# Editing a minibinder against a tail assembly chaperone

The target is a tail assembly chaperone, or possibly one domain of it. The binding site has two main parts. One is a short strand with the loop and helices that follow it, near the start of the chain, and the other is a loop and helix near the end.

Target sequence: MPYITTEGRALPMDKSFTHNNIKFASNWLRTAPAAAKEAQGITWVTPEEPPVVRAPVDREKSTAVMKAKDTAGKLLAQSDWMVIANVERSRVVAEDWATFRAAVIAEADRLEVAYVAAETYEDFDKIKPEWPLDPDQQASLDRIENAEEPKDGGV

The binder is a 63-residue minibinder with three helices.

Starting design: SRDKARIVALYIQANALIGLYPSEDVMDRLNNRAADIYRKYEQGESPDIVIRKLQQLIALLQQ

All structures and binding outcomes here are computed, not measured. Each round edits the best design so far, called the reference, and is compared with it. Residues belong to the binder unless marked as the target's.

## Round 1: Asn15 to Pro

Asn15, in helix 1, lies against target Phe24 and Trp28 and hydrogen-bonds to the tryptophan. Changing it to Pro makes predicted binding no different.

Proline keeps the packing but loses the hydrogen bond. New contacts elsewhere, including a salt bridge from Asp25 to target Lys128, may compensate. Asn15 stays.

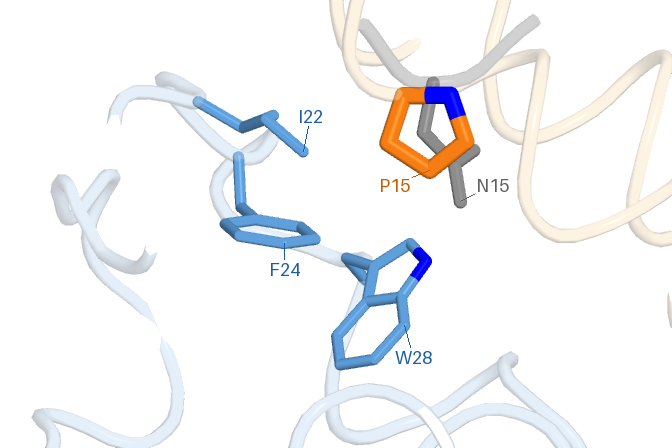
Asn15 to Pro beside target Ile22, Phe24 and Trp28, with the old side chain gray, the new one orange and the target's residues blue. The close-ups each come from a single predicted structure, whose polar contacts are dashed; the text goes by what most predictions agree on, which may be fewer bonds.

## Round 2: Lys4 to Arg

Lys4, early in helix 1, only grazes target Ala35. If it becomes Arg, the binder is predicted to bind about equally well.

Arginine makes no lasting contact, so this swap of positive side chains probably falls outside the working interface. Lys4 stays.

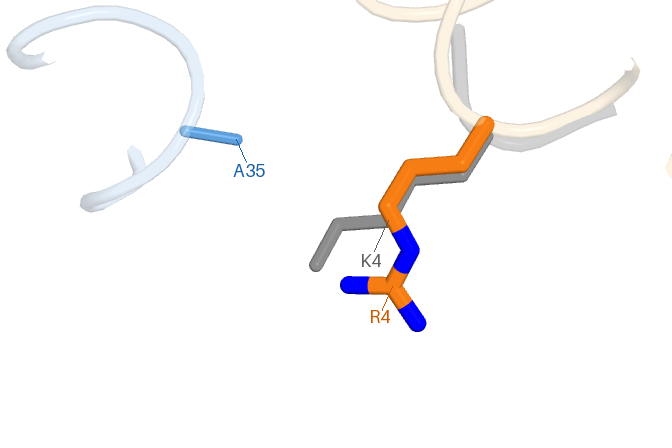
Lys4 to Arg near target Ala35.

## Round 3: Glu24 to Arg

Glu24, in helix 2, rests on target Ser26. The Arg substitution reduces predicted affinity.

Arginine still reaches that serine but brings a positive charge close to target Lys128. Repulsion is the likely cost, and Glu24 stays.

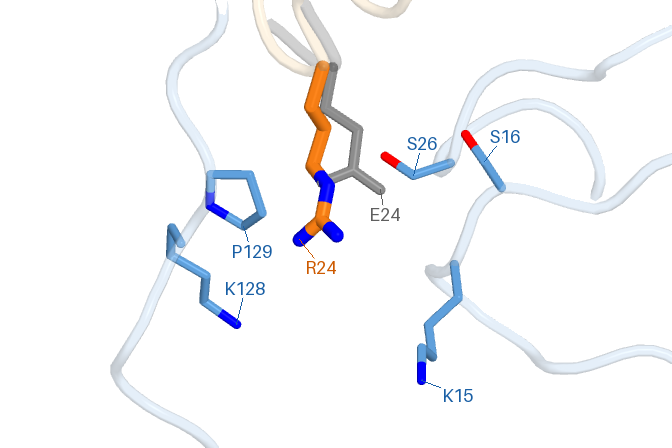
Glu24 to Arg among target Ser16, Ser26 and Lys128.

## Round 4: Val8 to Ile, Glu24 to Asp, Leu30 to Tyr

Val8 in helix 1 touches target Ala35. In helix 2, Glu24 touches target Ser26, and Leu30 sits against target Leu141 and Ile144. Given Ile8, Asp24 and Tyr30, the binder is expected to bind worse.

The binder shifts on the target. Ile8 keeps its contact, Asp24 only brushes target Ser16 and Lys23, and Tyr30 finds no stable partner. Lost hydrophobic packing at position 30 could explain the decline, though no edit is isolated. None is kept.

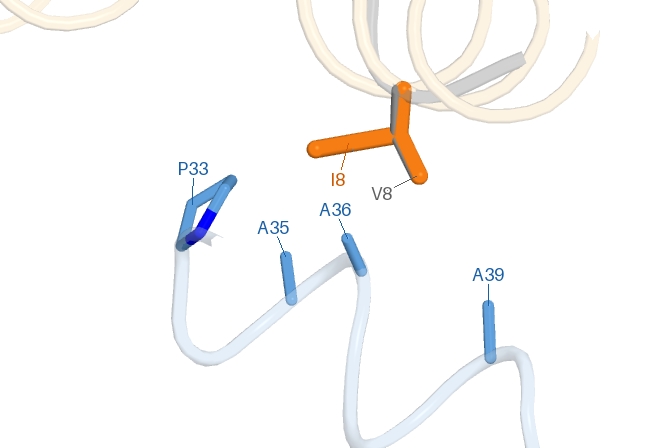
Val8 to Ile near target Ala35 and Ala36, with the old binder laid onto the new pose.

## Round 5: Ile12 to Leu, Leu20 to Asp, Val26 to Lys

In helix 1, Ile12 meets target Ala36 and Gln40, and Leu20 makes a backbone hydrogen bond with target Gln137. Val26 in helix 2 lies on target Leu133 and Leu141. In the Leu12, Asp20, Lys26 variant, the modelled bond with the target is weaker than in the reference.

All three positions keep their partners, so those contacts do not explain the result. Putting charges where hydrophobic side chains were may be costly. The edits are dropped.

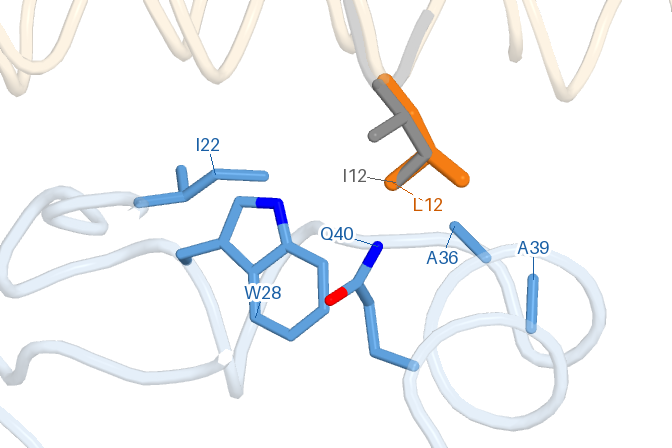
Ile12 to Leu beside target Ala36 and Gln40.

## Round 6: Tyr21 to His

Tyr21, in the loop after helix 1, leans on target Leu133 and Gln137. With His here, predicted affinity shows no real departure from the reference.

Histidine loses both contacts, and Pro22 leaves target Leu75 and Trp131. However, Ser23 and Val26 pick up target Gln137 and Arg29 reaches target Leu133, which may balance the losses. Tyr21 stays.

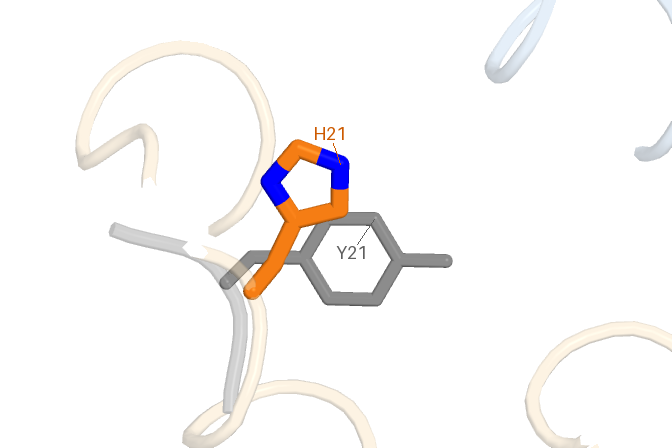
Tyr21 to His, with the old binder laid onto the new pose and no target residue close enough to draw.

## Round 7: Tyr11 to Ala

Tyr11, in helix 1, covers target Ala32, Pro33 and Ala36. Trimming it to Ala leaves predicted binding about the same.

Alanine no longer holds this patch, which suggests the ring contributes little in this reference. Tyr11 stays.

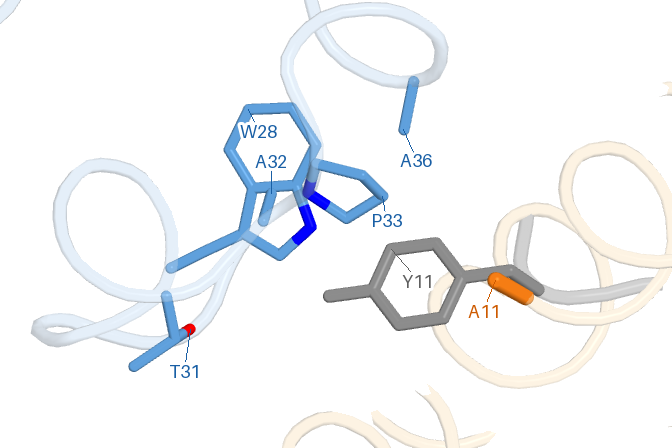
Tyr11 to Ala opposite target Ala32, Pro33 and Ala36.

## Round 8: Val8 to Ile, Val26 to Thr, Arg39 to Glu

Val8 contacts target Ala35, Val26 contacts target Leu133 and Leu141, and Arg39 in helix 2 has no regular partner on the target. If they become Ile, Thr and Glu, the binder is predicted to bind worse.

Ile8 adds target Ala36, Thr26 keeps both leucines, and Glu39 stays clear of the target. A hydroxyl beside the leucines may be unfavorable, but the contacts do not identify a cause. The reference is unchanged.

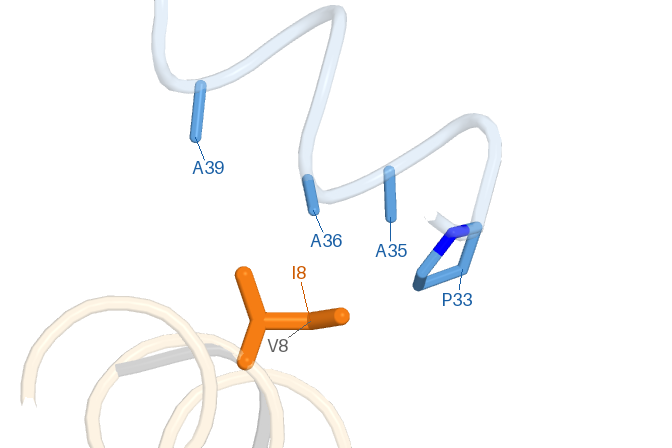
Val8 to Ile beside target Ala35 and Ala36.

## Round 9: Leu20 to Asn

Leu20 engages target Gln137 through a backbone hydrogen bond. The Asn substitution lowers computed affinity.

That bond survives, so the contacts offer no explanation. Leucine favors helices more than Asn or the Asp of round 5 does, and it may help hold the end of helix 1 in shape. Leu20 stays.

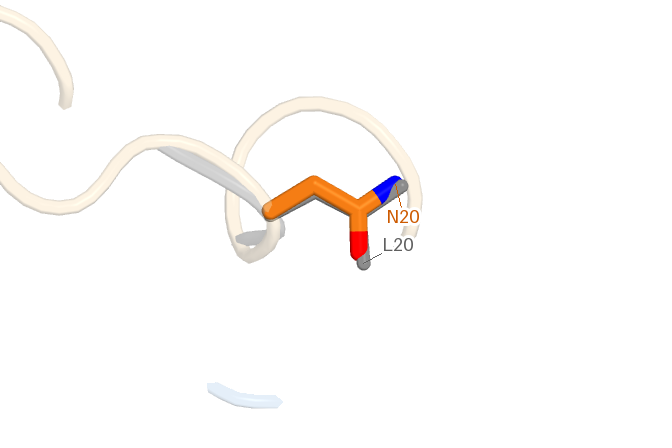
Leu20 to Asn, with no target residue close enough to draw.

## Round 10: Tyr21 to Thr, Asp28 to His, Arg33 to Met

Tyr21 touches target Leu133 and Gln137. In helix 2, Asp28 hydrogen-bonds to target Ser26 and Asn27, including their backbone, while Arg33 rests on target Ile144 and bonds to its backbone. With Thr21, His28 and Met33, the binder is expected to bind less well.

The binder settles differently. Thr21 and Met33 disengage, and His28 holds target Asn27 but not Ser26. Losses on both parts of the site probably add up. None of the edits is kept.

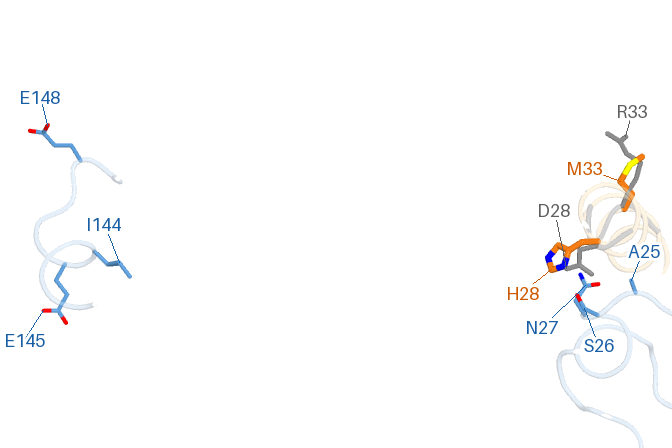
Asp28 to His and Arg33 to Met, with target Ser26, Asn27 and Ile144.

## Round 11: Tyr21 to Phe, Val26 to Pro, Asp28 to Ala

Tyr21 and Val26 share target Leu133 and also touch target Gln137 and Leu141, respectively. Asp28 bonds to target Ser26 and Asn27. In the Phe21, Pro26, Ala28 variant, predicted binding is far weaker than in the reference.

No reliable binding arrangement emerges. Alanine cannot make the side-chain hydrogen bonds of Asp28, and proline may distort helix 2, but their effects cannot be separated. The edits are dropped.

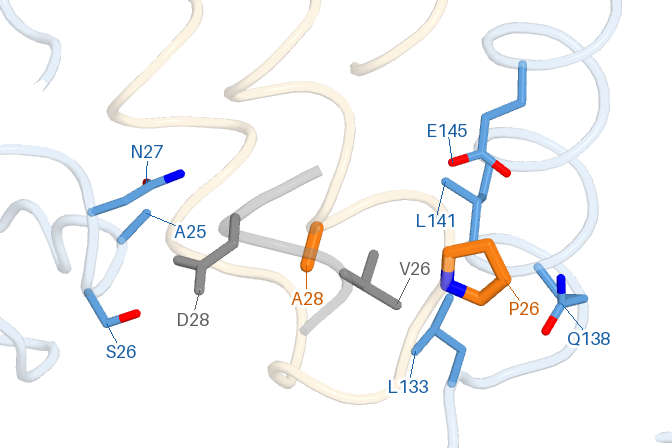
Val26 to Pro and Asp28 to Ala near target Ser26, Asn27, Leu133 and Leu141, with the variant laid onto the earlier design's pose.

## Round 12: Leu61 to Tyr

Leu61, late in helix 3, lies against target Ile144. With Tyr here, predicted affinity improves over the reference.

Tyrosine keeps that contact, and its broad ring may cover the isoleucine better. The gain could also come from adjustments elsewhere: Tyr11 now packs against and hydrogen-bonds to target Trp28, and Tyr21 makes a backbone hydrogen bond with target Lys23. Some packing by Ile12, Asn15 and Leu30 is lost. This design becomes the reference.

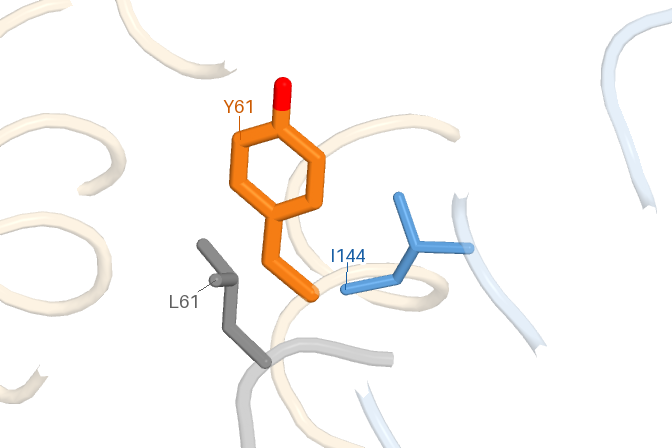
Leu61 to Tyr beside target Ile144.

## Round 13: Val8 to Thr, Tyr21 to Phe, Leu57 to Tyr

In this reference, Val8 touches target Ala35 and Ala36, and Tyr21 contacts target Lys23, Leu133 and Gln137. Leu57 in helix 3 has no persistent contact. Changing them to Thr, Phe and Tyr makes predicted binding stronger.

Thr8 and Phe21 keep the same partners, so the hydroxyl at position 21 seems dispensable. Tyr57 just reaches target Ile144. Elsewhere, Ile12 regains target Ala36, and Leu60 forms a backbone hydrogen bond with target Arg143. No single edit can take the credit, and all three enter the reference.

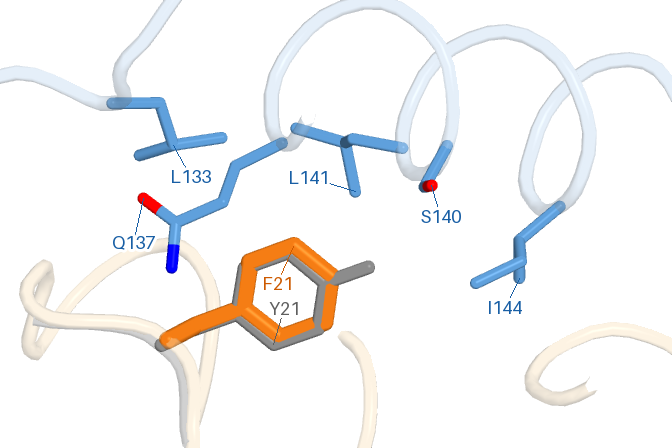
Tyr21 to Phe beside target Leu133 and Gln137.

## Round 14: Ile12 to Leu, Arg29 to Lys, Glu42 to Phe

Ile12 meets target Ala36 and Gln40. In helix 2, Arg29 forms a salt bridge with target Glu145, and Glu42 skims target Pro33. If they become Leu, Lys and Phe, the binder is predicted to bind worse.

Leu12 trades target Ala36 for Phe24, Lys29 keeps the salt bridge, and Phe42 settles on target Pro33 and Ala35. Thr8 and Tyr11 lose their hold on target Ala35 and Pro33, so the new ring may simply displace existing contacts. The edits are dropped.

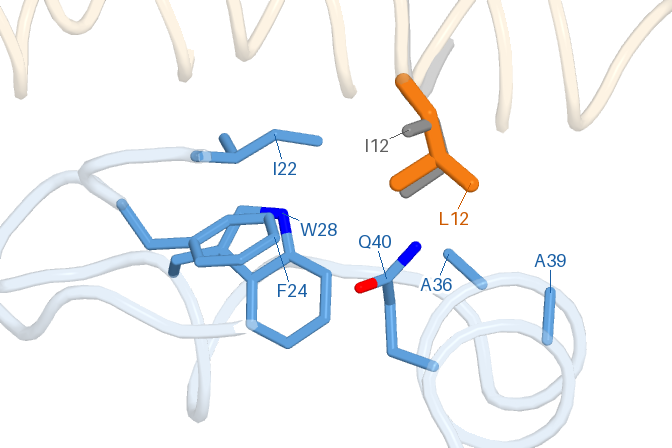
Ile12 to Leu among target Phe24, Ala36 and Gln40.

## Round 15: Leu20 to Val, Phe21 to Arg, Glu24 to Arg

Leu20 bonds to target Gln137, Phe21 contacts target Lys23, Leu133 and Gln137, and Glu24 now rests on target Ser16. The Val20, Arg21 and Arg24 substitutions greatly reduce predicted affinity.

The binder moves, and positions 20 and 21 lose their contacts. Arg24 hydrogen-bonds to target Ser26, but Pro22 loses packing and the salt bridge from Asp25 to target Lys128 breaks. The added positive charge probably suits this area poorly, consistent with round 3. The reference stands.

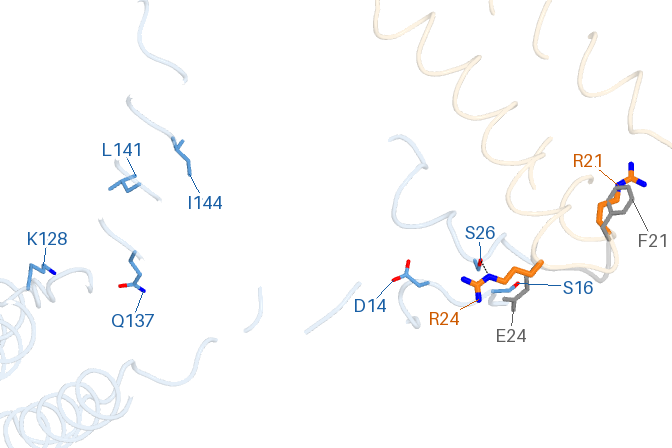
Phe21 to Arg and Glu24 to Arg, with target Ser16, Ser26, Lys128 and Gln137.

## Round 16: Ile12 to Tyr, Arg29 to Val, Asn31 to Leu

Ile12 touches target Ala36 and Gln40, and Arg29 pairs with target Glu145. Asn31 in helix 2 lies on target Ala25 and hydrogen-bonds to target Asn27 and Thr31. Given Tyr12, Val29 and Leu31, the binder is expected to bind much worse.

The complex cannot be modelled with confidence. Valine and leucine cannot supply the salt bridge and side-chain hydrogen bonds, and tyrosine may crowd its neighbors. Any of these could contribute, and none is kept.

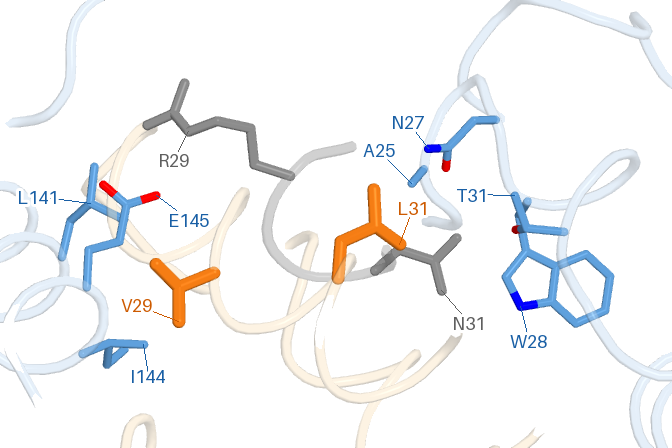
Asn31 to Leu and Arg29 to Val near target Asn27, Thr31 and Glu145, with the variant laid onto the earlier design's pose.

## Round 17: Ile12 to His

Ile12 sits against target Ala36 and Gln40. In the His variant, the predicted bond with the target is about as strong as in the reference.

Histidine packs against target Ile22 and hydrogen-bonds to target Gln40, apparently an even trade. Ile12 stays.

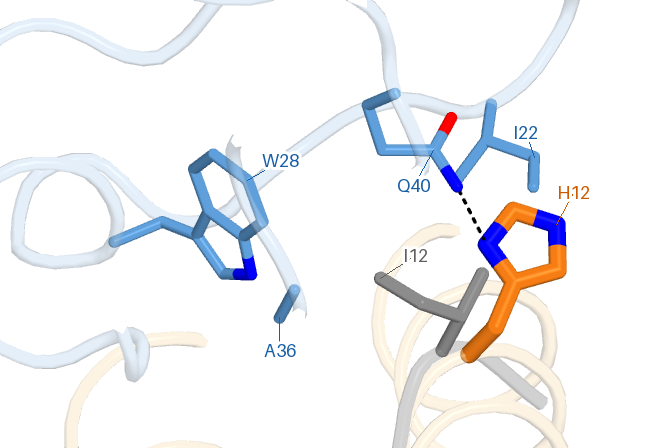
Ile12 to His among target Ile22, Ala36 and Gln40.

## Round 18: Gly19 to Ala, Asp28 to Asn, Tyr57 to Asp

Gly19 in helix 1 and Tyr57 make only glancing contact with target Lys23 and Ile144, respectively. Asp28 bonds to target Ser26 and Asn27. With Ala19, Asn28 and Asp57, predicted affinity declines sharply from the reference.

The binder has no dependable placement. Asn28 gives up a carboxylate suited to backbone amides, Asp57 brings charge near a hydrophobic residue, and Ala19 may lack room. The cause is unresolved, and the edits are dropped.

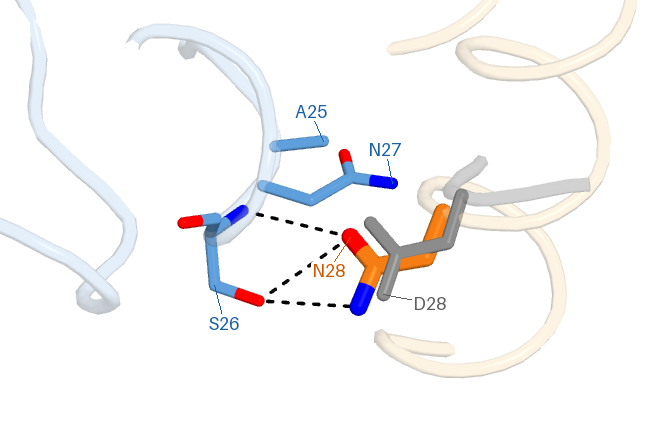
Asp28 to Asn beside target Ala25, Ser26 and Asn27.

## The final design

The best design comes from round 13 and carries Val8 to Thr, Tyr21 to Phe, Leu57 to Tyr and Leu61 to Tyr. It is predicted to bind far better than the start, with a confidently modelled interface.

Final sequence: SRDKARITALYIQANALIGLFPSEDVMDRLNNRAADIYRKYEQGESPDIVIRKLQQYIALYQQ

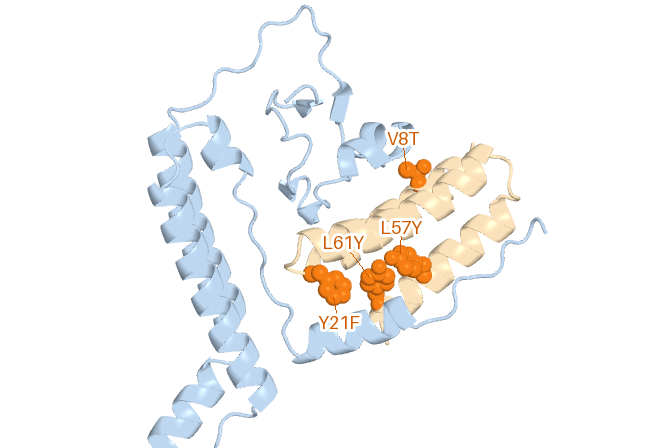
The final complex, with the target pale blue, the binder pale orange and the side chains that differ from the start as orange spheres.

## What this target wants from a binder

The predictions favor a polar center on helix 2. Asp28, Asn31 and Asn32 hydrogen-bond to the target's stretch from Ser26 to Thr31. Asp25 and Arg29 pair with target Lys128 and Glu145, and Arg33 bonds to the backbone of target Ile144. Every variant replacing Asp28 is predicted to bind worse, although each also carries other edits.

Around the target's Leu133, Leu141 and Ile144, the predictions favor nonpolar or aromatic side chains: Phe21, Pro22, Val26, Leu30, Leu60 and Tyr61. Tyr61 is the only edit shown to improve predicted binding on its own. Thr8 and Tyr57 are supported only as a set with Phe21.

Helix 1 covers the target's Phe24, Trp28 and Ala36 region and appears more tolerant, accepting Ala11, His12 or Pro15 singly with little predicted change.

The clearest things to avoid are a positive charge at position 24, near target Lys128, and a small polar residue in place of Leu20. Combined edits also argue, less firmly, against polar residues or proline at position 26 and against removing helix 2's hydrogen bonds and salt bridges.